# Substitutions in a minibinder against a Lysobacter SMI1/KNR4 family protein

Target sequence: MAPVQAWFGAAFSAPVLAALVAQGDRFLDDRIRLYAPDELIERNATYESRDYCPGYLAIGDDSGGRAIMIDPRLPDPPVYVVDHGAMTADAFEALAPALSAWLHGR

Starting binder sequence: HRTPEERKELLIKIIKHIIDDIIAYIFYIIRNAREGGVEGADEIAEKAEEIIEEAKAETDGGLEEAKEAAARLLAYQKELAEELQ

This is the structural model for those sequences.
Amino acid sequence: MAPVQAWFGAAFSAPVLAALVAQGDRFLDDRIRLYAPDELIERNATYESRDYCPGYLAIGDDSGGRAIMIDPRLPDPPVYVVDHGAMTADAFEALAPALSAWLHGR
Amino acid sequence: HRTPEERKELLIKIIKHIIDDIIAYIFYIIRNAREGGVEGADEIAEKAEEIIEEAKAETDGGLEEAKEAAARLLAYQKELAEELQ
Repeated sequence: MAPVQAWFGAAFSAPVLAALVAQGDRFLDDRIRLYAPDELIERNATYESRDYCPGYLAIGDDSGGRAIMIDPRLPDPPVYVVDHGAMTADAFEALAPALSAWLHGR
Repeated sequence: HRTPEERKELLIKIIKHIIDDIIAYIFYIIRNAREGGVEGADEIAEKAEEIIEEAKAETDGGLEEAKEAAARLLAYQKELAEELQ
């Protein structure tokens, strides 16, 4: 995860680091795919998320053209979804108030 | 900070990633169906491969062709998920 934090330009919170390592590279029951840690830089660089959504990281997608976005610096960030064609924080739709709540039992 | 041509190239790249994501879920649900012993899953897999190859070929036509291919694959993905439930 050190390369991903260096690429992003800030340290991630310890809970987010643990979640990304533990949860990555799998499909959830609602068509959501979570990225493996070694895919995060390539995926976010392709979307240019540092430029279009500064302060947010794409951690997965919905298998249908939308990205799952969090602020990885927060200890338990809200979870958002956004269409790849309109990647801006103004277009974020809330999925859950906290990453821990969103991942619980999944 | 991109020219119109560079932006078009970026959009095509993004759509190809979206297409790959759509396809990954198609293969995931077909694999689950085959492992679960669903009748007709092998025939569905063969048809899916043909549809996917056709759609991938369409993406070489440019931005609008890539958008149309993604939309067609997504519609197919949703239909297939309903069929294999």

The target is an SMI1/KNR4 family protein from Lysobacter, possibly a single domain of it, and the binder has 85 residues. All structures and binding effects here are predicted by a model, and none has been measured.

The site combines the target's helical residues E42, R43, T46, Y47 and Y52 with D61 on a strand and several loop residues, including F27, D30, R31, R33, E48, S63 to G65 and H84. The starting binder lays helix 1 across this surface, while helix 3 reaches the target's R31, S63 and G64. Each mutant is made from the running best and compared with it.

## Mutant 1: A to L at position 24

With A to L at position 24, in helix 1, the mutant is a far poorer predicted binder. The binder's A24 only grazes the target's F27 and R33, and the leucine version yields no reliable pose. There are thus no new contacts to explain the drop, and the starting design remains the running best.

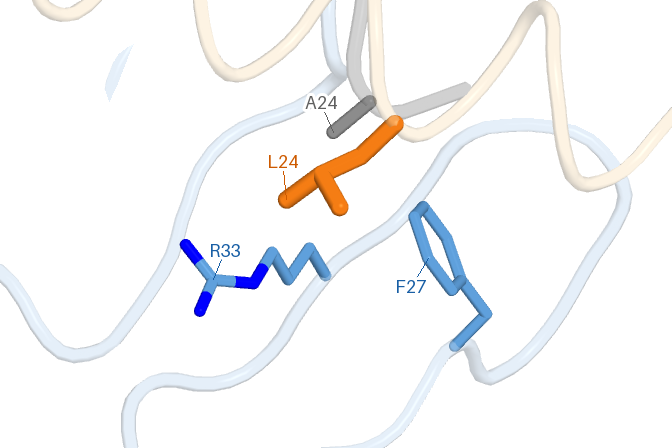
A to L at binder position 24 beside target F27 and R33, with the old side chain in gray, the new one in orange and target residues in blue. Each close-up shows one of several predicted models, with close polar atoms joined by dashes; the discussion ignores those that don't recur across predictions.

## Mutant 2: R to E at position 7 and F to D at position 27

Combining R to E at position 7 with F to D at position 27, both in helix 1, improves predicted binding. The binder's R7 makes marginal contact with target Y52, whereas E7 has no persistent partner. Binder position 27 has none as either phenylalanine or aspartate.

The contacts shift elsewhere: binder L10 moves from target E48 to T46, K13 gains a salt bridge to target E42, and H17 now lies against target R43. The added negative charge may act indirectly on how the helix sits, but neither substitution can be credited alone. Both are carried forward.

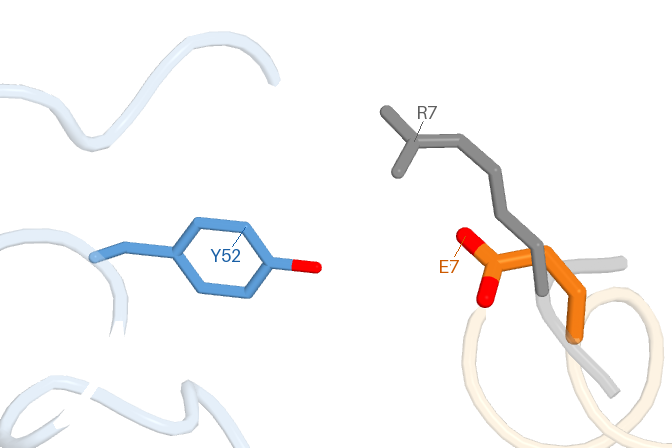
R to E at binder position 7, shown with target Y52.

## Mutant 3: Q to P at position 77

Q to P at position 77, in helix 3, ranks far lower. The binder's Q77 hydrogen bonds to target R31 and to the backbone of target S63, and with proline the model cannot place the binder with confidence. Proline cannot reproduce those bonds and also tends to disrupt a helix, so either effect could be responsible. Q77 stays.

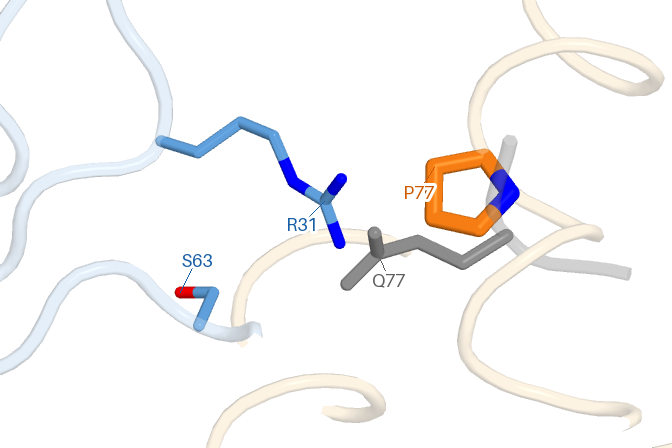
Q to P at binder position 77, shown with target R31 and S63.

## Mutant 4: I to H at position 22

I to H at position 22, in helix 1, is expected to reduce affinity. The isoleucine just brushes target S63, while histidine hydrogen bonds to that residue's backbone and rests on target G64. Meanwhile, binder I18 loses its packing on target G65. The new bond may not repay the disturbed packing and the cost of replacing a hydrophobic side chain with a polar ring. I22 is retained.

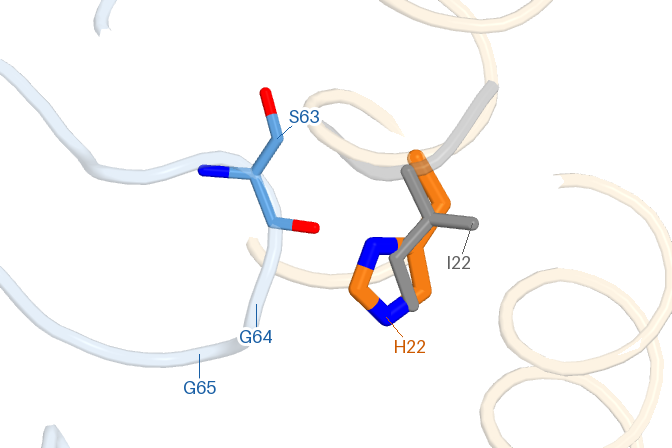
I to H at binder position 22, shown with target S63, G64 and G65.

## Mutant 5: K to R at position 16

Predicted binding is essentially unchanged by K to R at position 16. Neither side chain at this helix 1 position keeps a contact with the target, and the positive charge is preserved, which probably explains the indifference. The running best keeps K16.

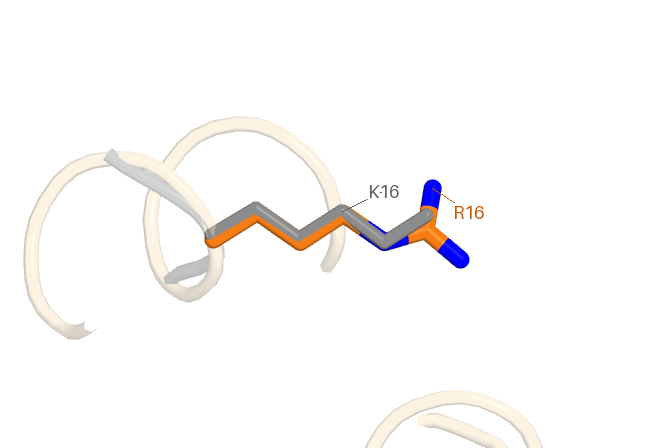
K to R at binder position 16, with no target residue near enough to be drawn.

## Mutant 6: Y to E at position 25

Y to E at position 25 is greatly inferior by the score. The binder's Y25, in helix 1, sits against the target's F27, R31 and S63, and the glutamate mutant has no dependable pose. Although glutamate could in principle pair with the arginine, it lacks the broad aromatic face that seems to suit these loops. The substitution is discarded.

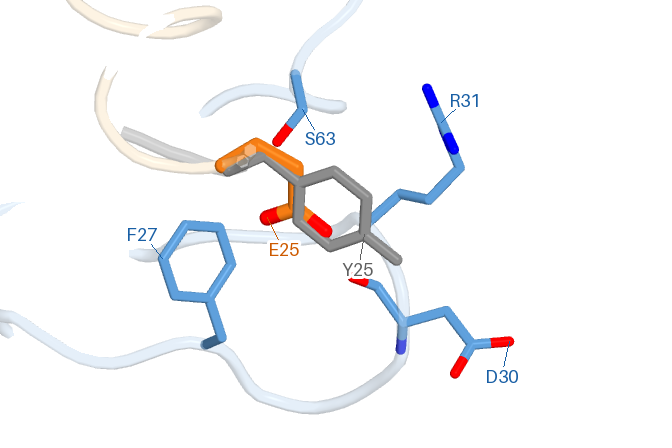
Y to E at binder position 25, with the mutant laid onto the earlier design's pose and target F27, D30, R31 and S63 drawn.

## Mutant 7: I to A at position 18

The mutant with I to A at position 18 ranks lower. In helix 1, I18 covers target G65 and H84, which alanine can hardly reach. Binder I14 shifts from target Y47 to H84, and the contacts of binder L10 with target T46 and binder K13 with target E42 disappear. Glycine exposes the target's backbone, and a sizeable hydrophobic side chain is probably needed to fill the space above it. I18 stays.

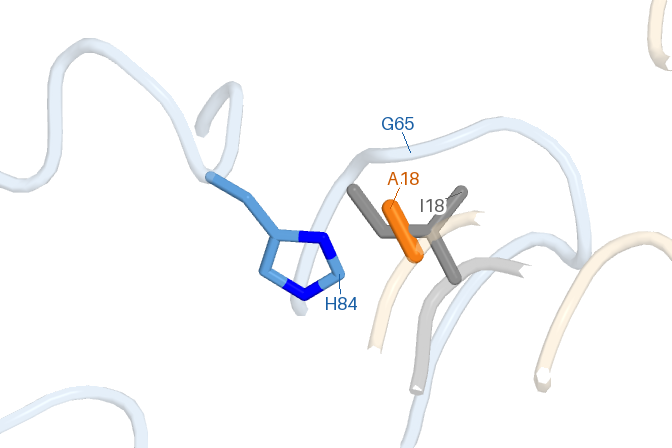
I to A at binder position 18, shown with target G65 and H84.

## Mutant 8: H to L at position 17

H to L at position 17, in helix 1, ranks about level with the running best. The histidine hydrogen bonds to target E42 and leans on R43 and T46, whereas leucine packs against T46 and Y47. Binder L10, K13 and I14 also lose their contacts with target T46, E42 and Y47, respectively. Leucine's hydrophobic packing may offset these losses, but H17 is kept.

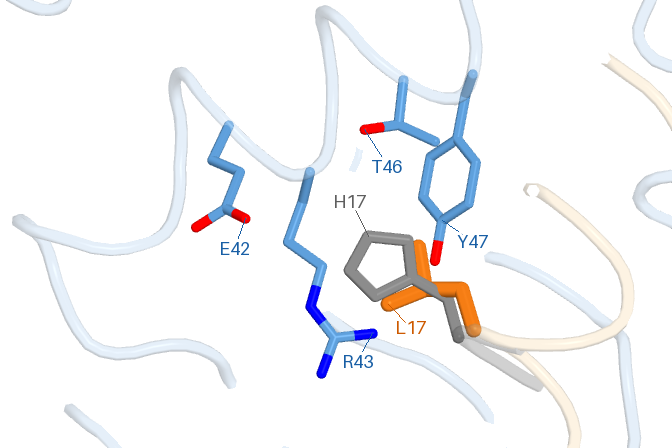
H to L at binder position 17, shown with target E42, R43, T46 and Y47.

## Mutant 9: K to F at position 13

K to F at position 13, in helix 1, leaves predicted binding about the same. The lysine forms a salt bridge with target E42 and both hydrogen bonds to and packs against T46. Phenylalanine keeps only the packing. Binder D21 gains a hydrogen bond to target Y47, while L10 lets go of target T46 and H17 of target E42 and R43. This cluster of contacts appears able to rearrange at little cost. K13 remains.

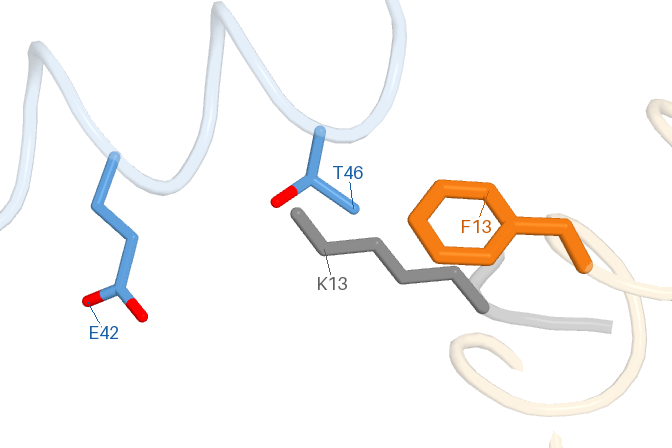
K to F at binder position 13, shown with target E42 and T46.

## Mutant 10: A to E at position 81

A to E at position 81, in helix 3, is expected to enhance affinity. Alanine scarcely reaches target R31, but glutamate lies along it and forms a salt bridge. The longer, negative side chain plausibly supplies both the reach and the complementary charge for an arginine already engaged by binder Y25 and Q77. This mutant becomes the running best.

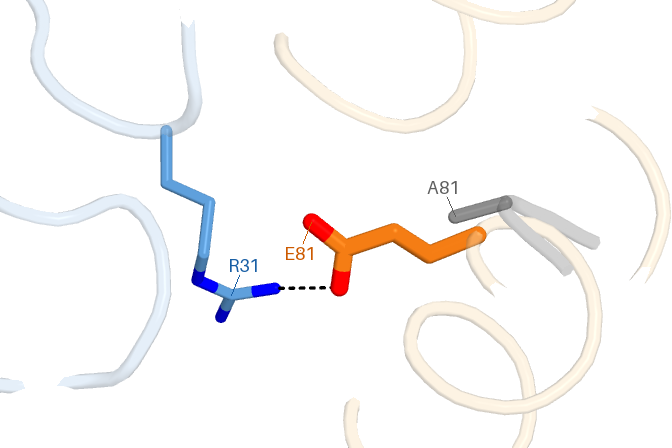
A to E at binder position 81, shown with target R31.

## Mutant 11: Y to Q at position 25

With Y to Q at position 25, predicted binding is sharply reduced. In the running best, the tyrosine nestles among target F27, D30, R31 and S63, and glutamine gives no trustworthy placement. Since neutral glutamine fares as badly as glutamate, loss of the ring is a likelier cause than charge. Y25 is retained.

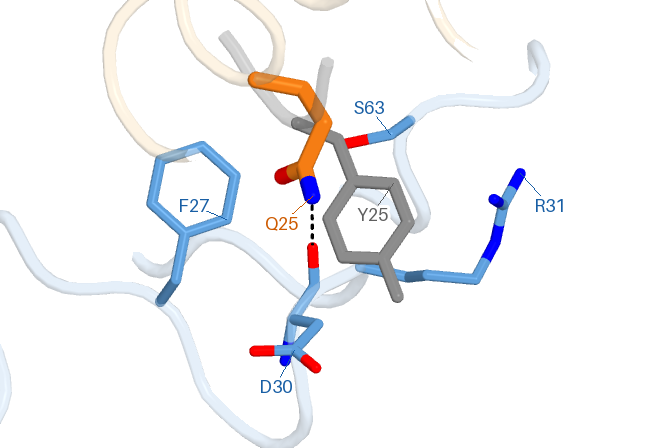
Y to Q at binder position 25, shown with target F27, D30, R31 and S63.

## Mutant 12: K to P at position 13

K to P at position 13 is about equal to the running best by the score. Proline gives up the salt bridge to target E42 and only skims T46. Binder R2 gains a hydrogen bond to target Y52, L10 moves from target T46 to E48, and I14 picks up target H84, while A24 loses its packing on target F27.

As with phenylalanine, the salt bridge seems dispensable. The contacts do not explain why a proline is tolerated within this helix, and it is not carried forward.

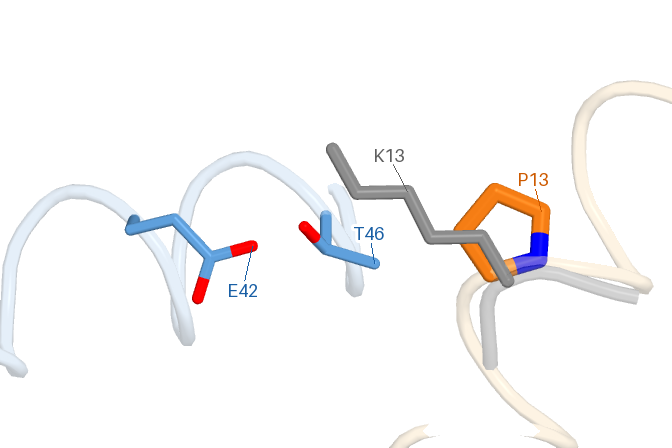
K to P at binder position 13, shown with target E42 and T46.

## Mutant 13: I to V at position 14

I to V at position 14, in helix 1, makes no real difference to predicted binding. Both side chains rest on target Y47. Valine is smaller by one carbon but keeps isoleucine's branch near the backbone, which appears sufficient for this contact. The running best keeps I14.

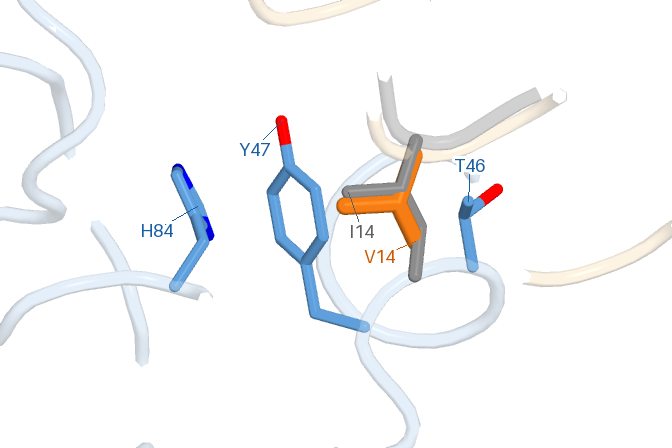
I to V at binder position 14, shown with target T46, Y47 and H84.

## Mutant 14: A to L at position 24

On the current running best, A to L at position 24 gives a better predicted binder. The alanine now packs against target F27, and leucine keeps that contact while extending to target R33. Its larger hydrophobic surface likely suits the aromatic ring and the arginine's aliphatic stem.

The same substitution ranks far lower in the starting design, which lacks the binder's E7, D27 and E81. Its effect therefore depends on the background, though the contacts do not reveal which difference matters. L24 joins the running best.

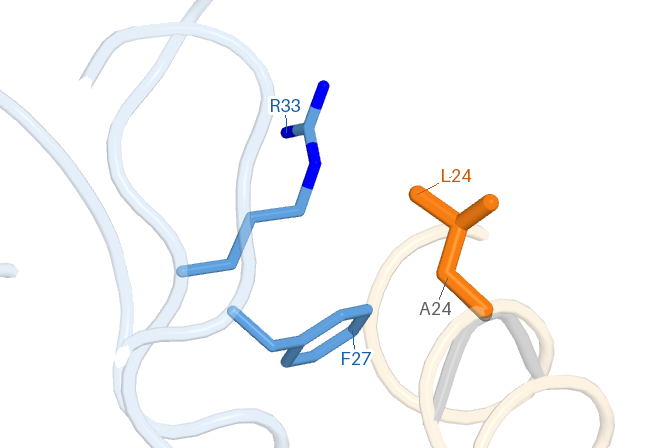
A to L at binder position 24, shown with target F27 and R33.

## Mutant 15: I to L at position 14

I to L at position 14 produces a poorer predicted binder. Leucine keeps the contact with target Y47 and adds H84, but binder K13 no longer packs against target T46, nor binder H17 against target R43. Given that valine is tolerated, shape may matter more than size: leucine branches farther from the backbone and could nudge the helix out of place. I14 stays.

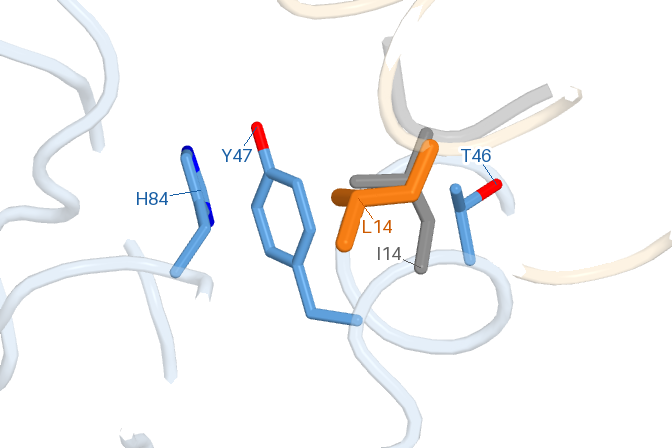
I to L at binder position 14, shown with target T46, Y47 and H84.

## Mutant 16: I to T at position 23

I to T at position 23, in helix 1, leaves the ranking much as it was. Neither residue has a lasting contact with the target, so the added polarity probably has little bearing on the interface. The substitution is not adopted.

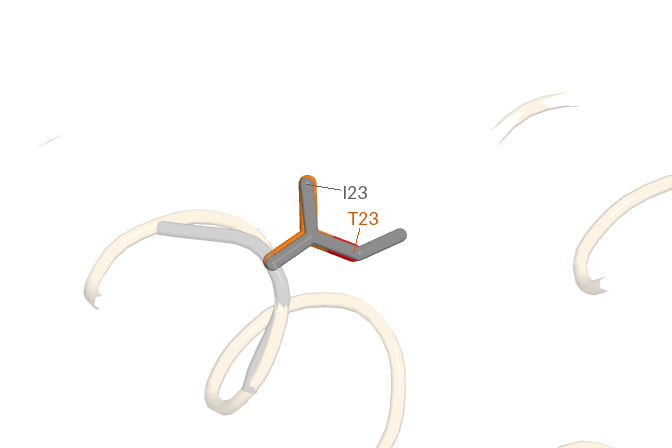
I to T at binder position 23, with no target residue close enough to be drawn.

## The overall best design

Mutant 14 is the best overall. It carries R to E at position 7, A to L at position 24, F to D at position 27 and A to E at position 81. It ranks far higher than the starting design, and its interface is predicted with confidence.

Final binder sequence: HRTPEEEKELLIKIIKHIIDDIILYIDYIIRNAREGGVEGADEIAEKAEEIIEEAKAETDGGLEEAKEAAARLLAYQKELEEELQ

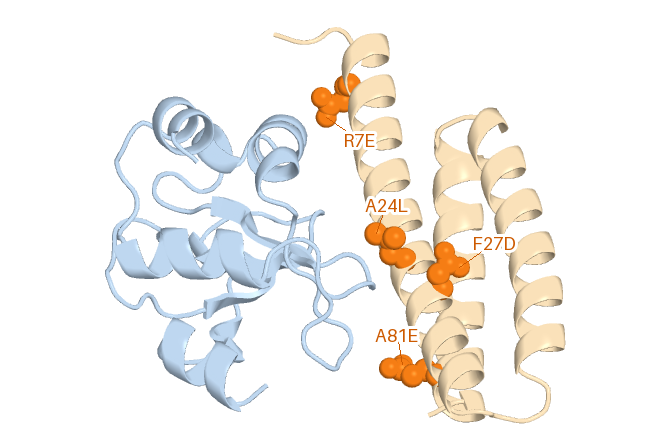
The whole final complex, with the target in pale blue, the binder in pale orange and the side chains that differ from the start as orange spheres.

## What this target wants from a binder

The predictions favor close packing around the target's F27 and R31. The binder's aromatic Y25 is central, supported by the hydrogen bonds of Q77 and an acidic E81 facing target R31. Leucine at binder position 24 adds coverage of target F27 and R33, but is favored only in the background containing E7, D27 and E81.

Along the rest of helix 1, the predictions favor a bulky hydrophobic residue at position 18 over target G65 and H84, and isoleucine or valine at position 14 against target Y47. Binder positions 13 and 17 tolerate losing their polar bonds to target E42, and positions 16 and 23 accept the substitutions tried. The binder's salt bridges from R2 to target E48 and from D21 to target R43 persist, as does Y28 against target F27, but their contributions are untested.

The predictions argue most strongly against glutamate or glutamine at binder position 25 and proline at 77. They also disfavor alanine at 18, leucine at 14 and histidine at 22. The last two show that an extra contact can accompany weaker predicted binding when neighboring packing is lost.